Scientist: A tryptophan sits in a loop of our target, a zinc ribbon domain-containing protein from Bacteroidota, at the site where a 64-residue minibinder is modelled.

The target sequence is: MDIEKAKYIINYFSHLLNREEQIAIKHTNSCIIRGDDFDKPQIRNIYLKHGWITEDQEILQLLLNGYDNFQIQVAKRILEQNPDKIFLNNCPECGKLARTPLAKQCRFCGHNWHK

The starting binder is: DYEEILQKYPLENQLKWMAIAHKKVRAQEKAAENGLSKKAQKKIAAFFDNLKEKFIKKIEEEEQ

The predicted pose of the binder on its target:
Amino acid sequence: MDIEKAKYIINYFSHLLNREEQIAIKHTNSCIIRGDDFDKPQIRNIYLKHGWITEDQEILQLLLNGYDNFQIQVAKRILEQNPDKIFLNNCPECGKLARTPLAKQCRFCGHNWHK
Amino acid sequence: DYEEILQKYPLENQLKWMAIAHKKVRAQEKAAENGLSKKAQKKIAAFFDNLKEKFIKKIEEEEQ
């Protein structure tokens, strides 16, 4: 499982995320977007109230080995538990994963599979 | 509920929605630091709320 495949699975099959995984994703993206550690209590409370960050240590444990590792582990779980629900749109010519599940042309080799 | 509506679209759209909400908070924080009135701060919030509505409308038109 590489990180690009993990991102594809998470992005296009996000309805298969569990609650804890969704919260961890929002938390990480909020920290990246704002670029601080939320030391200001008023700002921290706003973000907690909206659910954009979490103080739940069990959820934060999902992120201990880094966000890339988290994404890979989540994608592995989704694929393992839901094999019939995941469509990996691999190019029939070069075998590389297309950008989206609905793409009909490979972004790498240009092969087209419209029907 | 916008969050439920966004669940059926790719996760990147949900994260873009959240980014608009972060920009709203940043703009209100900056307005308060610059001493703008509460009325002016409410106008700033309404601007970003309108952007969120337009984003949802655009996603529904493009992803349908």

How do they meet?

Colleague: All the structures and binding effects here come from computation rather than measurement. The binder's second helix lies across the site, starting by the target's Asn11, passing that tryptophan, Trp52, and reaching Arg34, Lys40 and Ile43. Each trial edits the parent, meaning the best binder so far.

Scientist: What does Gln7Ile do? That glutamine, in the binder's first helix, only grazes the target's Ser14 and Gln22.

Colleague: It is predicted to leave binding about the same, so the parent stays. Isoleucine grazes the same residues, probably too lightly to matter. Elsewhere, binder His22 gains a hydrogen bond to target Tyr47.

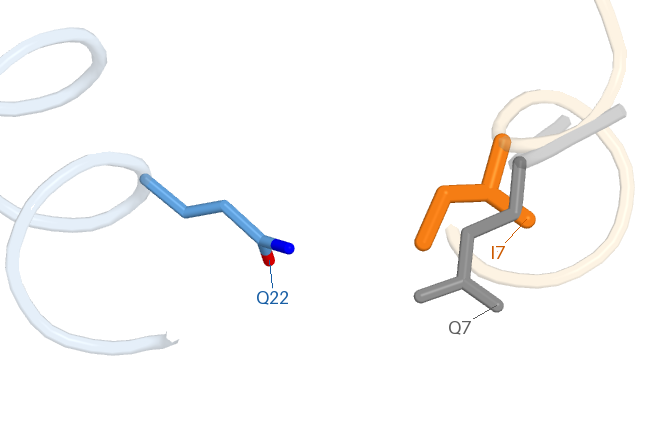
Gln7Ile beside target Gln22, with the old side chain gray, the new one orange and the target blue. The close-ups each come from a single predicted structure, whose polar contacts are dashed; the discussion ignores those that don't recur across predictions.

Scientist: And Arg26Phe, in the second helix? The arginine rests against target Arg34 and hydrogen bonds to its backbone, bringing like charges close.

Colleague: No real change is expected, and the edit is dropped. Phenylalanine still lies against Arg34, and binder His22 again bonds to target Tyr47. Relief from repulsion may offset the lost backbone bond.

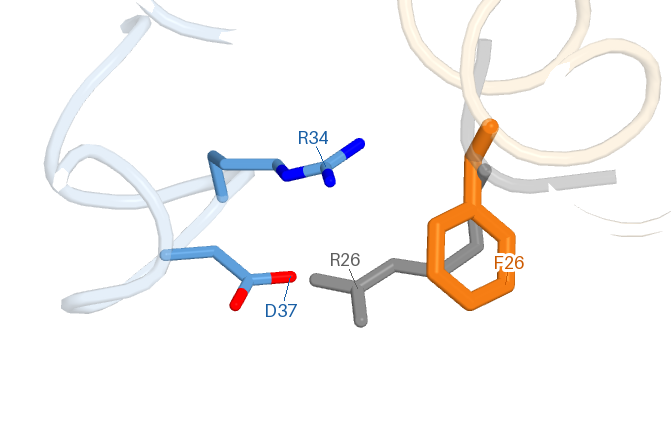
Arg26Phe with target Arg34 and Asp37.

Scientist: What about Pro10Ile with His22Trp? Pro10, in the loop before the second helix, touches target Asn11 and Tyr12. His22 hydrogen bonds to target Ser30 and contacts Ile33, Tyr47 and Trp52.

Colleague: The pair is predicted to impair binding severely and is discarded. The binder no longer has a reliable placement. A loosened loop or an oversized ring could be responsible, but this trial cannot separate them.

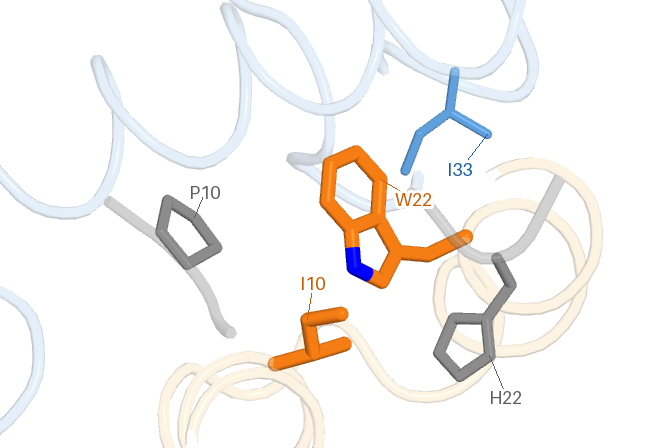
His22Trp and Pro10Ile with target Ile33, the old binder overlaid on the new pose.

Scientist: Leu11Asp changes the start of the second helix. The leucine lies against target Asn11, Ser14 and Ile25, while its backbone hydrogen bonds to Asn11. How does that fare?

Colleague: It is expected to hurt greatly, so leucine stays. No dependable bound arrangement emerges. The likely trouble is a short, charged side chain, which prefers water, placed beside the nonpolar Ile25.

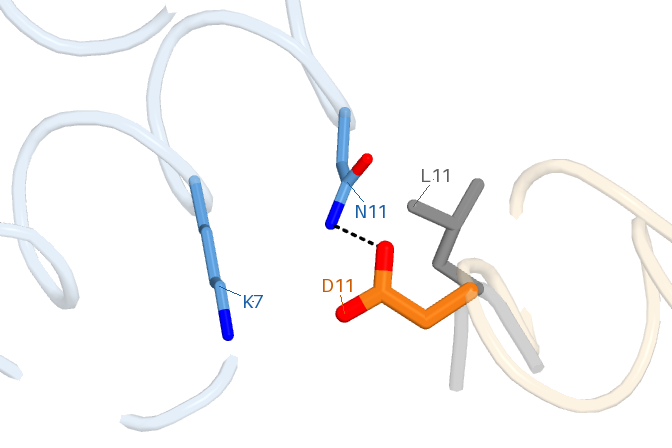
Leu11Asp with target Lys7 and Asn11, the old binder overlaid on the new pose.

Scientist: A turn along the helix, Leu15 leans on target Asn29. What happens with Leu15Ala?

Colleague: That edit is predicted to impair binding and is not kept. Alanine only brushes the target's Asn29 and Ile33, suggesting that this position needs a longer side chain to reach the surface.

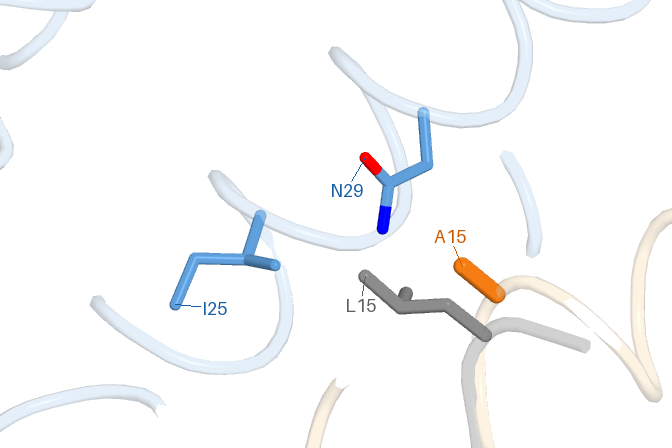
Leu15Ala with target Ile25 and Asn29.

Scientist: What about His22Gln, replacing the ring that bonds to target Ser30 and sits among Ile33, Tyr47 and Trp52?

Colleague: This is expected to help, and the design becomes the parent. Glutamine keeps the Ser30 hydrogen bond and touches Tyr47 and Trp52, but gives up Ile33. Its flexible amide may fit this partly polar spot more comfortably, though the contacts alone don't explain the gain.

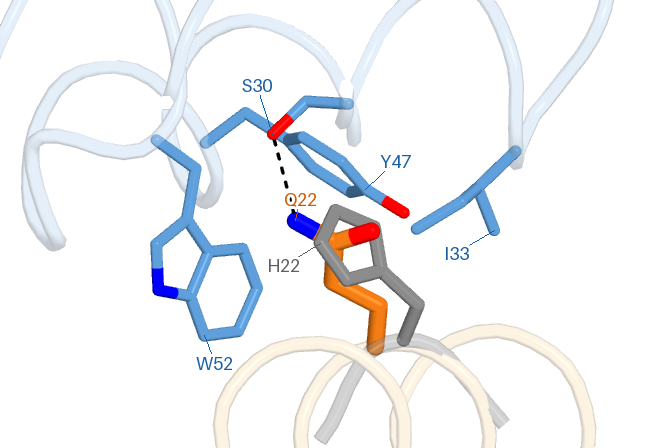
His22Gln among target Ser30, Ile33, Tyr47 and Trp52.

Scientist: How does Pro10Val do, where the loop proline meets target Asn11 and Tyr12?

Colleague: It is predicted to impair binding sharply, so proline remains. Valine makes no lasting target contact, and the binder sits differently. Proline's ring restricts the backbone, and it probably shapes the loop for its approach to Asn11.

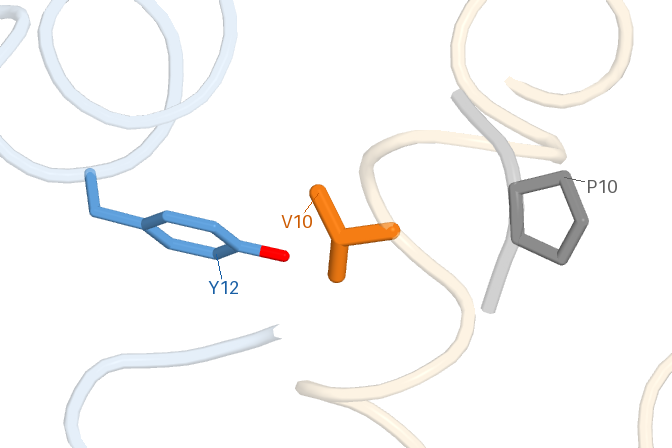
Pro10Val with target Tyr12, the old binder overlaid on the new pose.

Scientist: And Leu11Tyr, at the leucine touching target Asn11, Ser14 and Ile25?

Colleague: Predicted binding holds level, and the parent is unchanged. Tyrosine preserves those contacts and the backbone bonds, and also reaches target Leu17. Binder Glu12 gains a hydrogen bond to Asn11 as well. There seems to be room for a larger, mostly nonpolar side chain, without any clear reward.

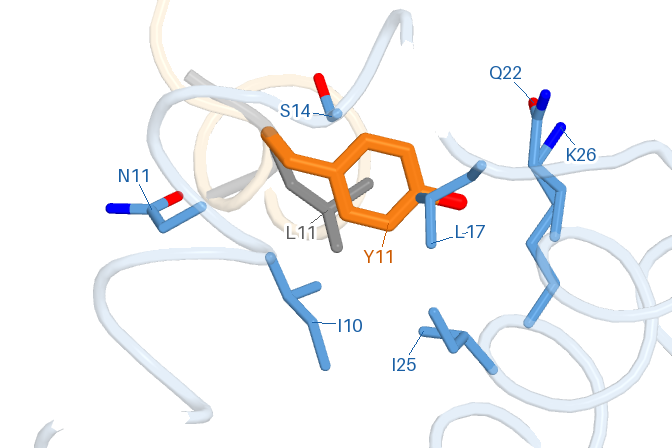
Leu11Tyr with target residues including Asn11, Ser14, Leu17 and Ile25.

Scientist: Ala21Glu and Glu29Val come together in the second helix. Ala21 touches target Trp52, while Glu29 contacts Ile43 and forms salt bridges with Arg34 and Lys40. What follows?

Colleague: Together they are predicted to improve binding, and both pass into the new parent. Glu21 still touches Trp52. Val29 loses the salt bridges and settles against target Gln42 and Ile43. Binder Arg26 now reaches Ile43 too, and hydrogen bonds to target Tyr47 and the backbone of Asp37. Nonpolar packing and the arginine's new contacts may outweigh the salt bridges, which often contribute little when exposed to water. Neither edit can take the credit alone.

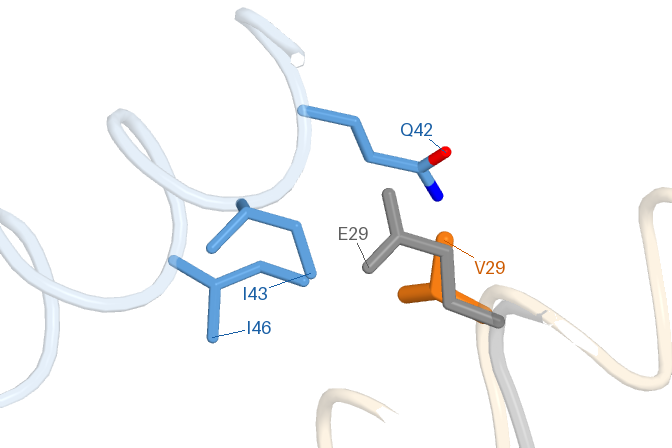
Glu29Val with target Gln42, Ile43 and Ile46, the old binder overlaid on the new pose.

Scientist: Met18, on the same helix, lies against target Lys26 and Trp52. Does Met18Leu change anything?

Colleague: It is expected to make little difference, so methionine stays. Leucine touches the same residues and appears to be an adequate nonpolar substitute. Hydrogen bonds from binder Gln14 to target Ser14 and from binder Arg26 to the target's Asp37 backbone disappear without evident cost.

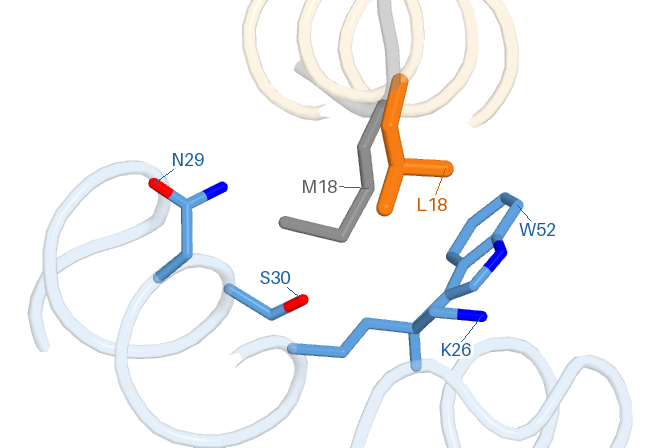
Met18Leu with target Lys26, Asn29, Ser30 and Trp52.

Scientist: What of Arg26Lys with Val29Glu? Arg26 has a salt bridge to target Asp37, hydrogen bonds to its backbone and to Tyr47, and touches Ile43. Val29 rests on target Gln42 and Ile43.

Colleague: The combination is expected to hurt and is set aside. Glu29 regains its salt bridges to target Arg34 and Lys40 and touches Ile43, but Lys26 keeps none of the arginine's contacts and sits near the positive Arg34. The restored bridges apparently cannot replace that network, although either edit could be behind its loss.

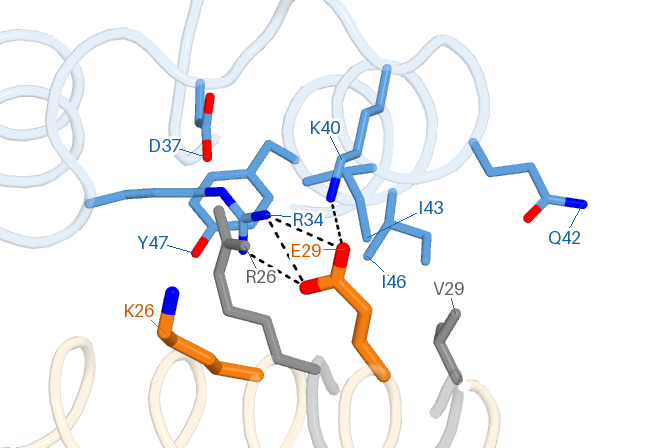
Arg26Lys and Val29Glu with target residues including Arg34, Asp37, Lys40, Ile43 and Tyr47.

Scientist: Val25Lys alters a second-helix residue that contacts target Ile46 and Trp52. How is that received?

Colleague: Binding is predicted to be much the same, and the parent keeps valine. Lysine meets the same residues, probably using the hydrocarbon part of its side chain while its charged tip stays in water.

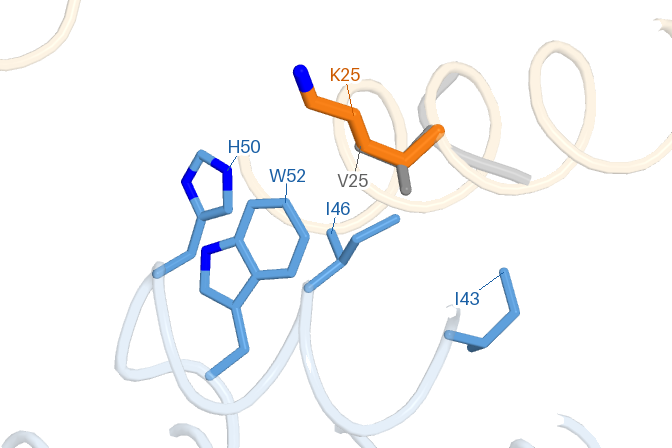
Val25Lys with target Ile43, Ile46, His50 and Trp52.

Scientist: And Val25Phe with Arg26Trp? That replaces the valine on target Ile46 and Trp52, and the arginine on Asp37, Ile43 and Tyr47.

Colleague: These edits are expected to hurt badly, and neither is kept. Phe25 leaves Trp52 and touches Ile43, Ile46 and Tyr47. Trp26 lies against target Arg34, Asp37, Ile43 and Tyr47, retaining a hydrogen bond only to Tyr47. Elsewhere, binder Leu11 loses target Ser14, Val29 loses Ile43, and Glu33 loses its salt bridge to Lys40. The neighbouring rings may be bulky enough to unsettle the whole helix.

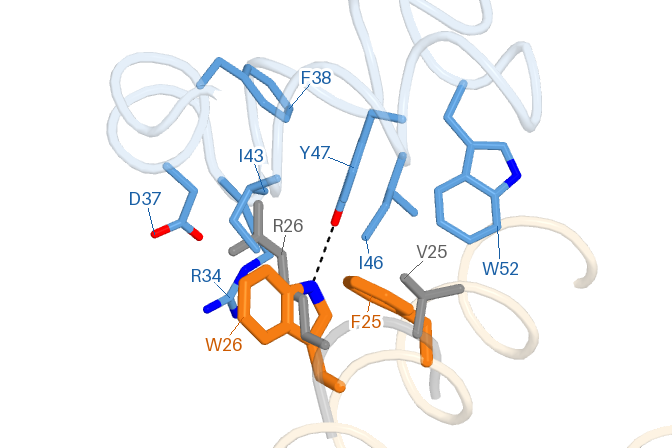
Arg26Trp and Val25Phe with target residues including Arg34, Asp37, Ile43, Tyr47 and Trp52.

Scientist: Trp17 is in the binder's second helix and has no persistent contact with the target. What does Trp17Phe do?

Colleague: It is predicted to improve binding, making this the parent. Phenylalanine has no persistent target contact either, so the contacts offer no explanation. Perhaps the smaller ring suits the binder's own fold.

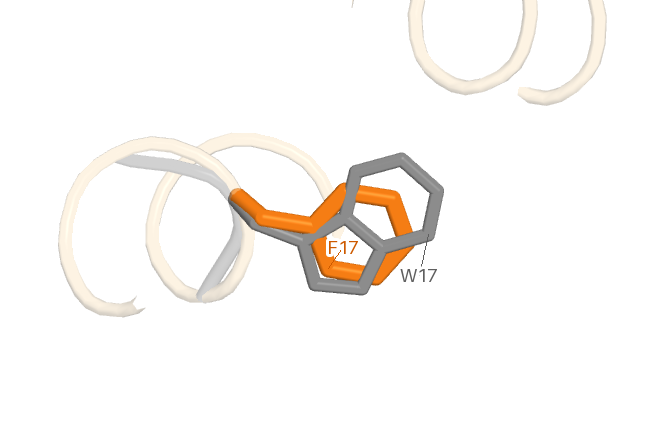
Trp17Phe, with no target residue near enough to be drawn.

Scientist: How about Glu12Asp with Gln14Ser, early in that helix? Glu12 touches target Asn11 and bonds to it through the backbone, and Gln14 hydrogen bonds to target Ser14.

Colleague: The pair is predicted to impair binding, so the parent stands. Asp12 keeps the backbone bond but loses the packing, and the binder's new serine makes no lasting contact. Binder Arg26 does pick up target Asp36. Both replacements are shorter, so lost reach is plausible, though their separate effects are unknown.

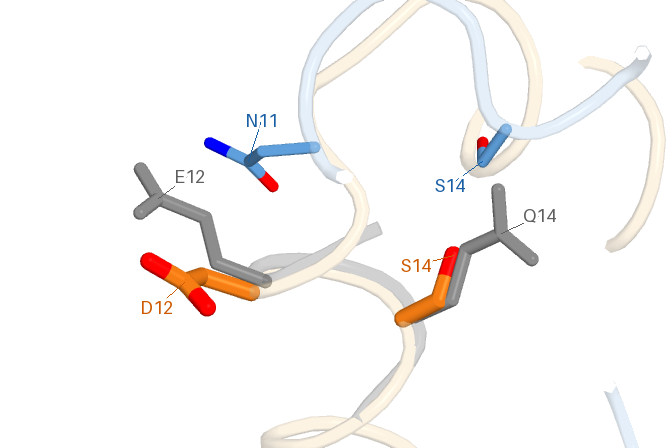
Glu12Asp and Gln14Ser with target Asn11 and Ser14.

Scientist: Lys23Ala removes a positive charge from the second helix, close to target Arg34. What is the result?

Colleague: The expected effect is neutral, and lysine stays. Alanine makes no regular target contact, while binder Arg26 loses its salt bridge and backbone bond to target Asp37. Those losses may cancel any relief from repulsion.

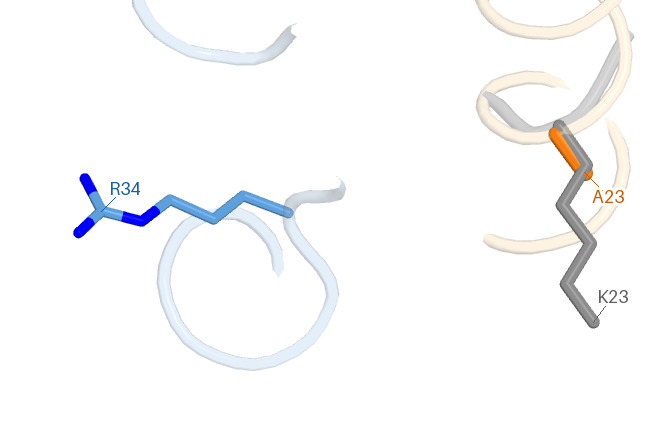
Lys23Ala with target Arg34.

Scientist: What does Pro10Asn do to the loop contact with target Asn11 and Tyr12?

Colleague: It is expected to hurt and is not carried forward. Asparagine touches both residues, but binder Glu12 stops packing against Asn11. As with valine, this suggests that proline helps by positioning its neighbours.

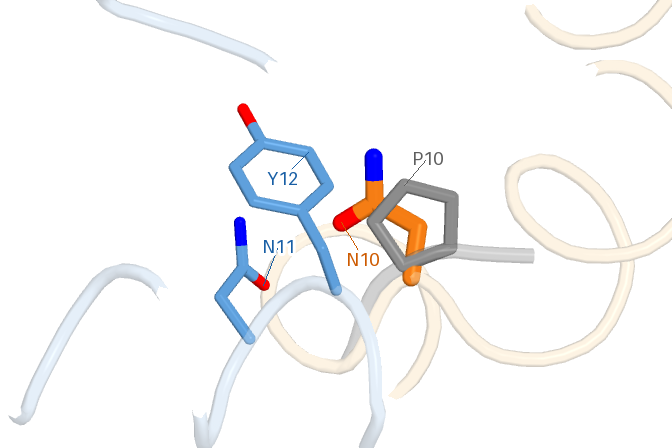
Pro10Asn with target Asn11 and Tyr12.

Scientist: And Leu6Ile with Glu63His, in the first and third helices? Neither original residue has a steady hold on the target.

Colleague: Predicted binding is essentially unchanged, so the parent is retained. Neither replacement engages the target, which probably explains the indifference.

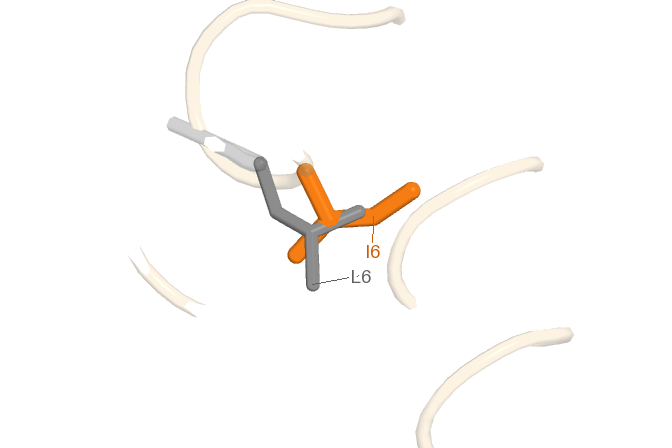
Leu6Ile, with no target residue near enough to be drawn.

Scientist: Which design comes out best overall?

Colleague: The one carrying Trp17Phe, Ala21Glu, His22Gln and Glu29Val. Together these edits are predicted to improve binding greatly over the start, and the interface is modelled with confidence.

Its sequence is: DYEEILQKYPLENQLKFMAIEQKKVRAQVKAAENGLSKKAQKKIAAFFDNLKEKFIKKIEEEEQ

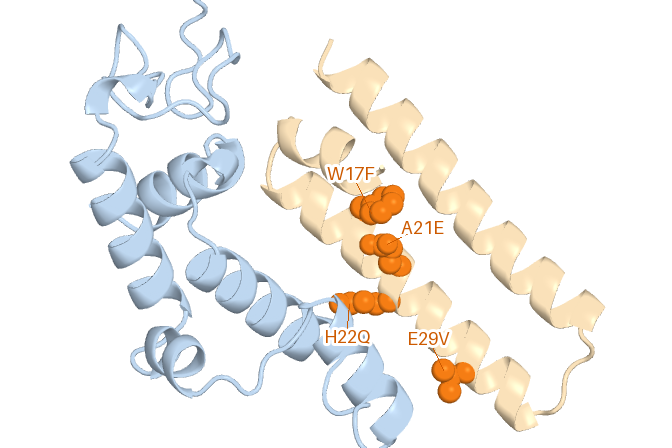
The whole final complex, with the target pale blue, the binder pale orange and the side chains that differ from the start as orange spheres.

Scientist: So what does this target want from a binder?

Colleague: The predictions favor a helix held along its length. At its start, they favor Pro10 against target Asn11 and Tyr12, followed by a backbone that hydrogen bonds to Asn11. Binder position 11 suits a large, mostly nonpolar side chain, leucine or tyrosine, against target Ile25. The binder's Glu12, Gln14 and Leu15 appear to supply useful reach.

In the middle, target Trp52 is covered by side chains with hydrocarbon to offer: methionine or leucine at binder position 18, and valine or lysine at 25. Glutamine is preferred at 22, bonding to target Ser30, and phenylalanine at 17, for unclear reasons. Farther along, the predictions favor Val29, introduced together with Glu21, against target Ile43, with binder Arg26 bonding to target Asp37 and Tyr47.

They argue against replacing the binder's Pro10, putting aspartate at 11, or shortening 15, or 12 and 14 together. They also disfavor large rings at both 25 and 26, and lysine at 26 paired with glutamate at 29, despite the salt bridges that glutamate makes.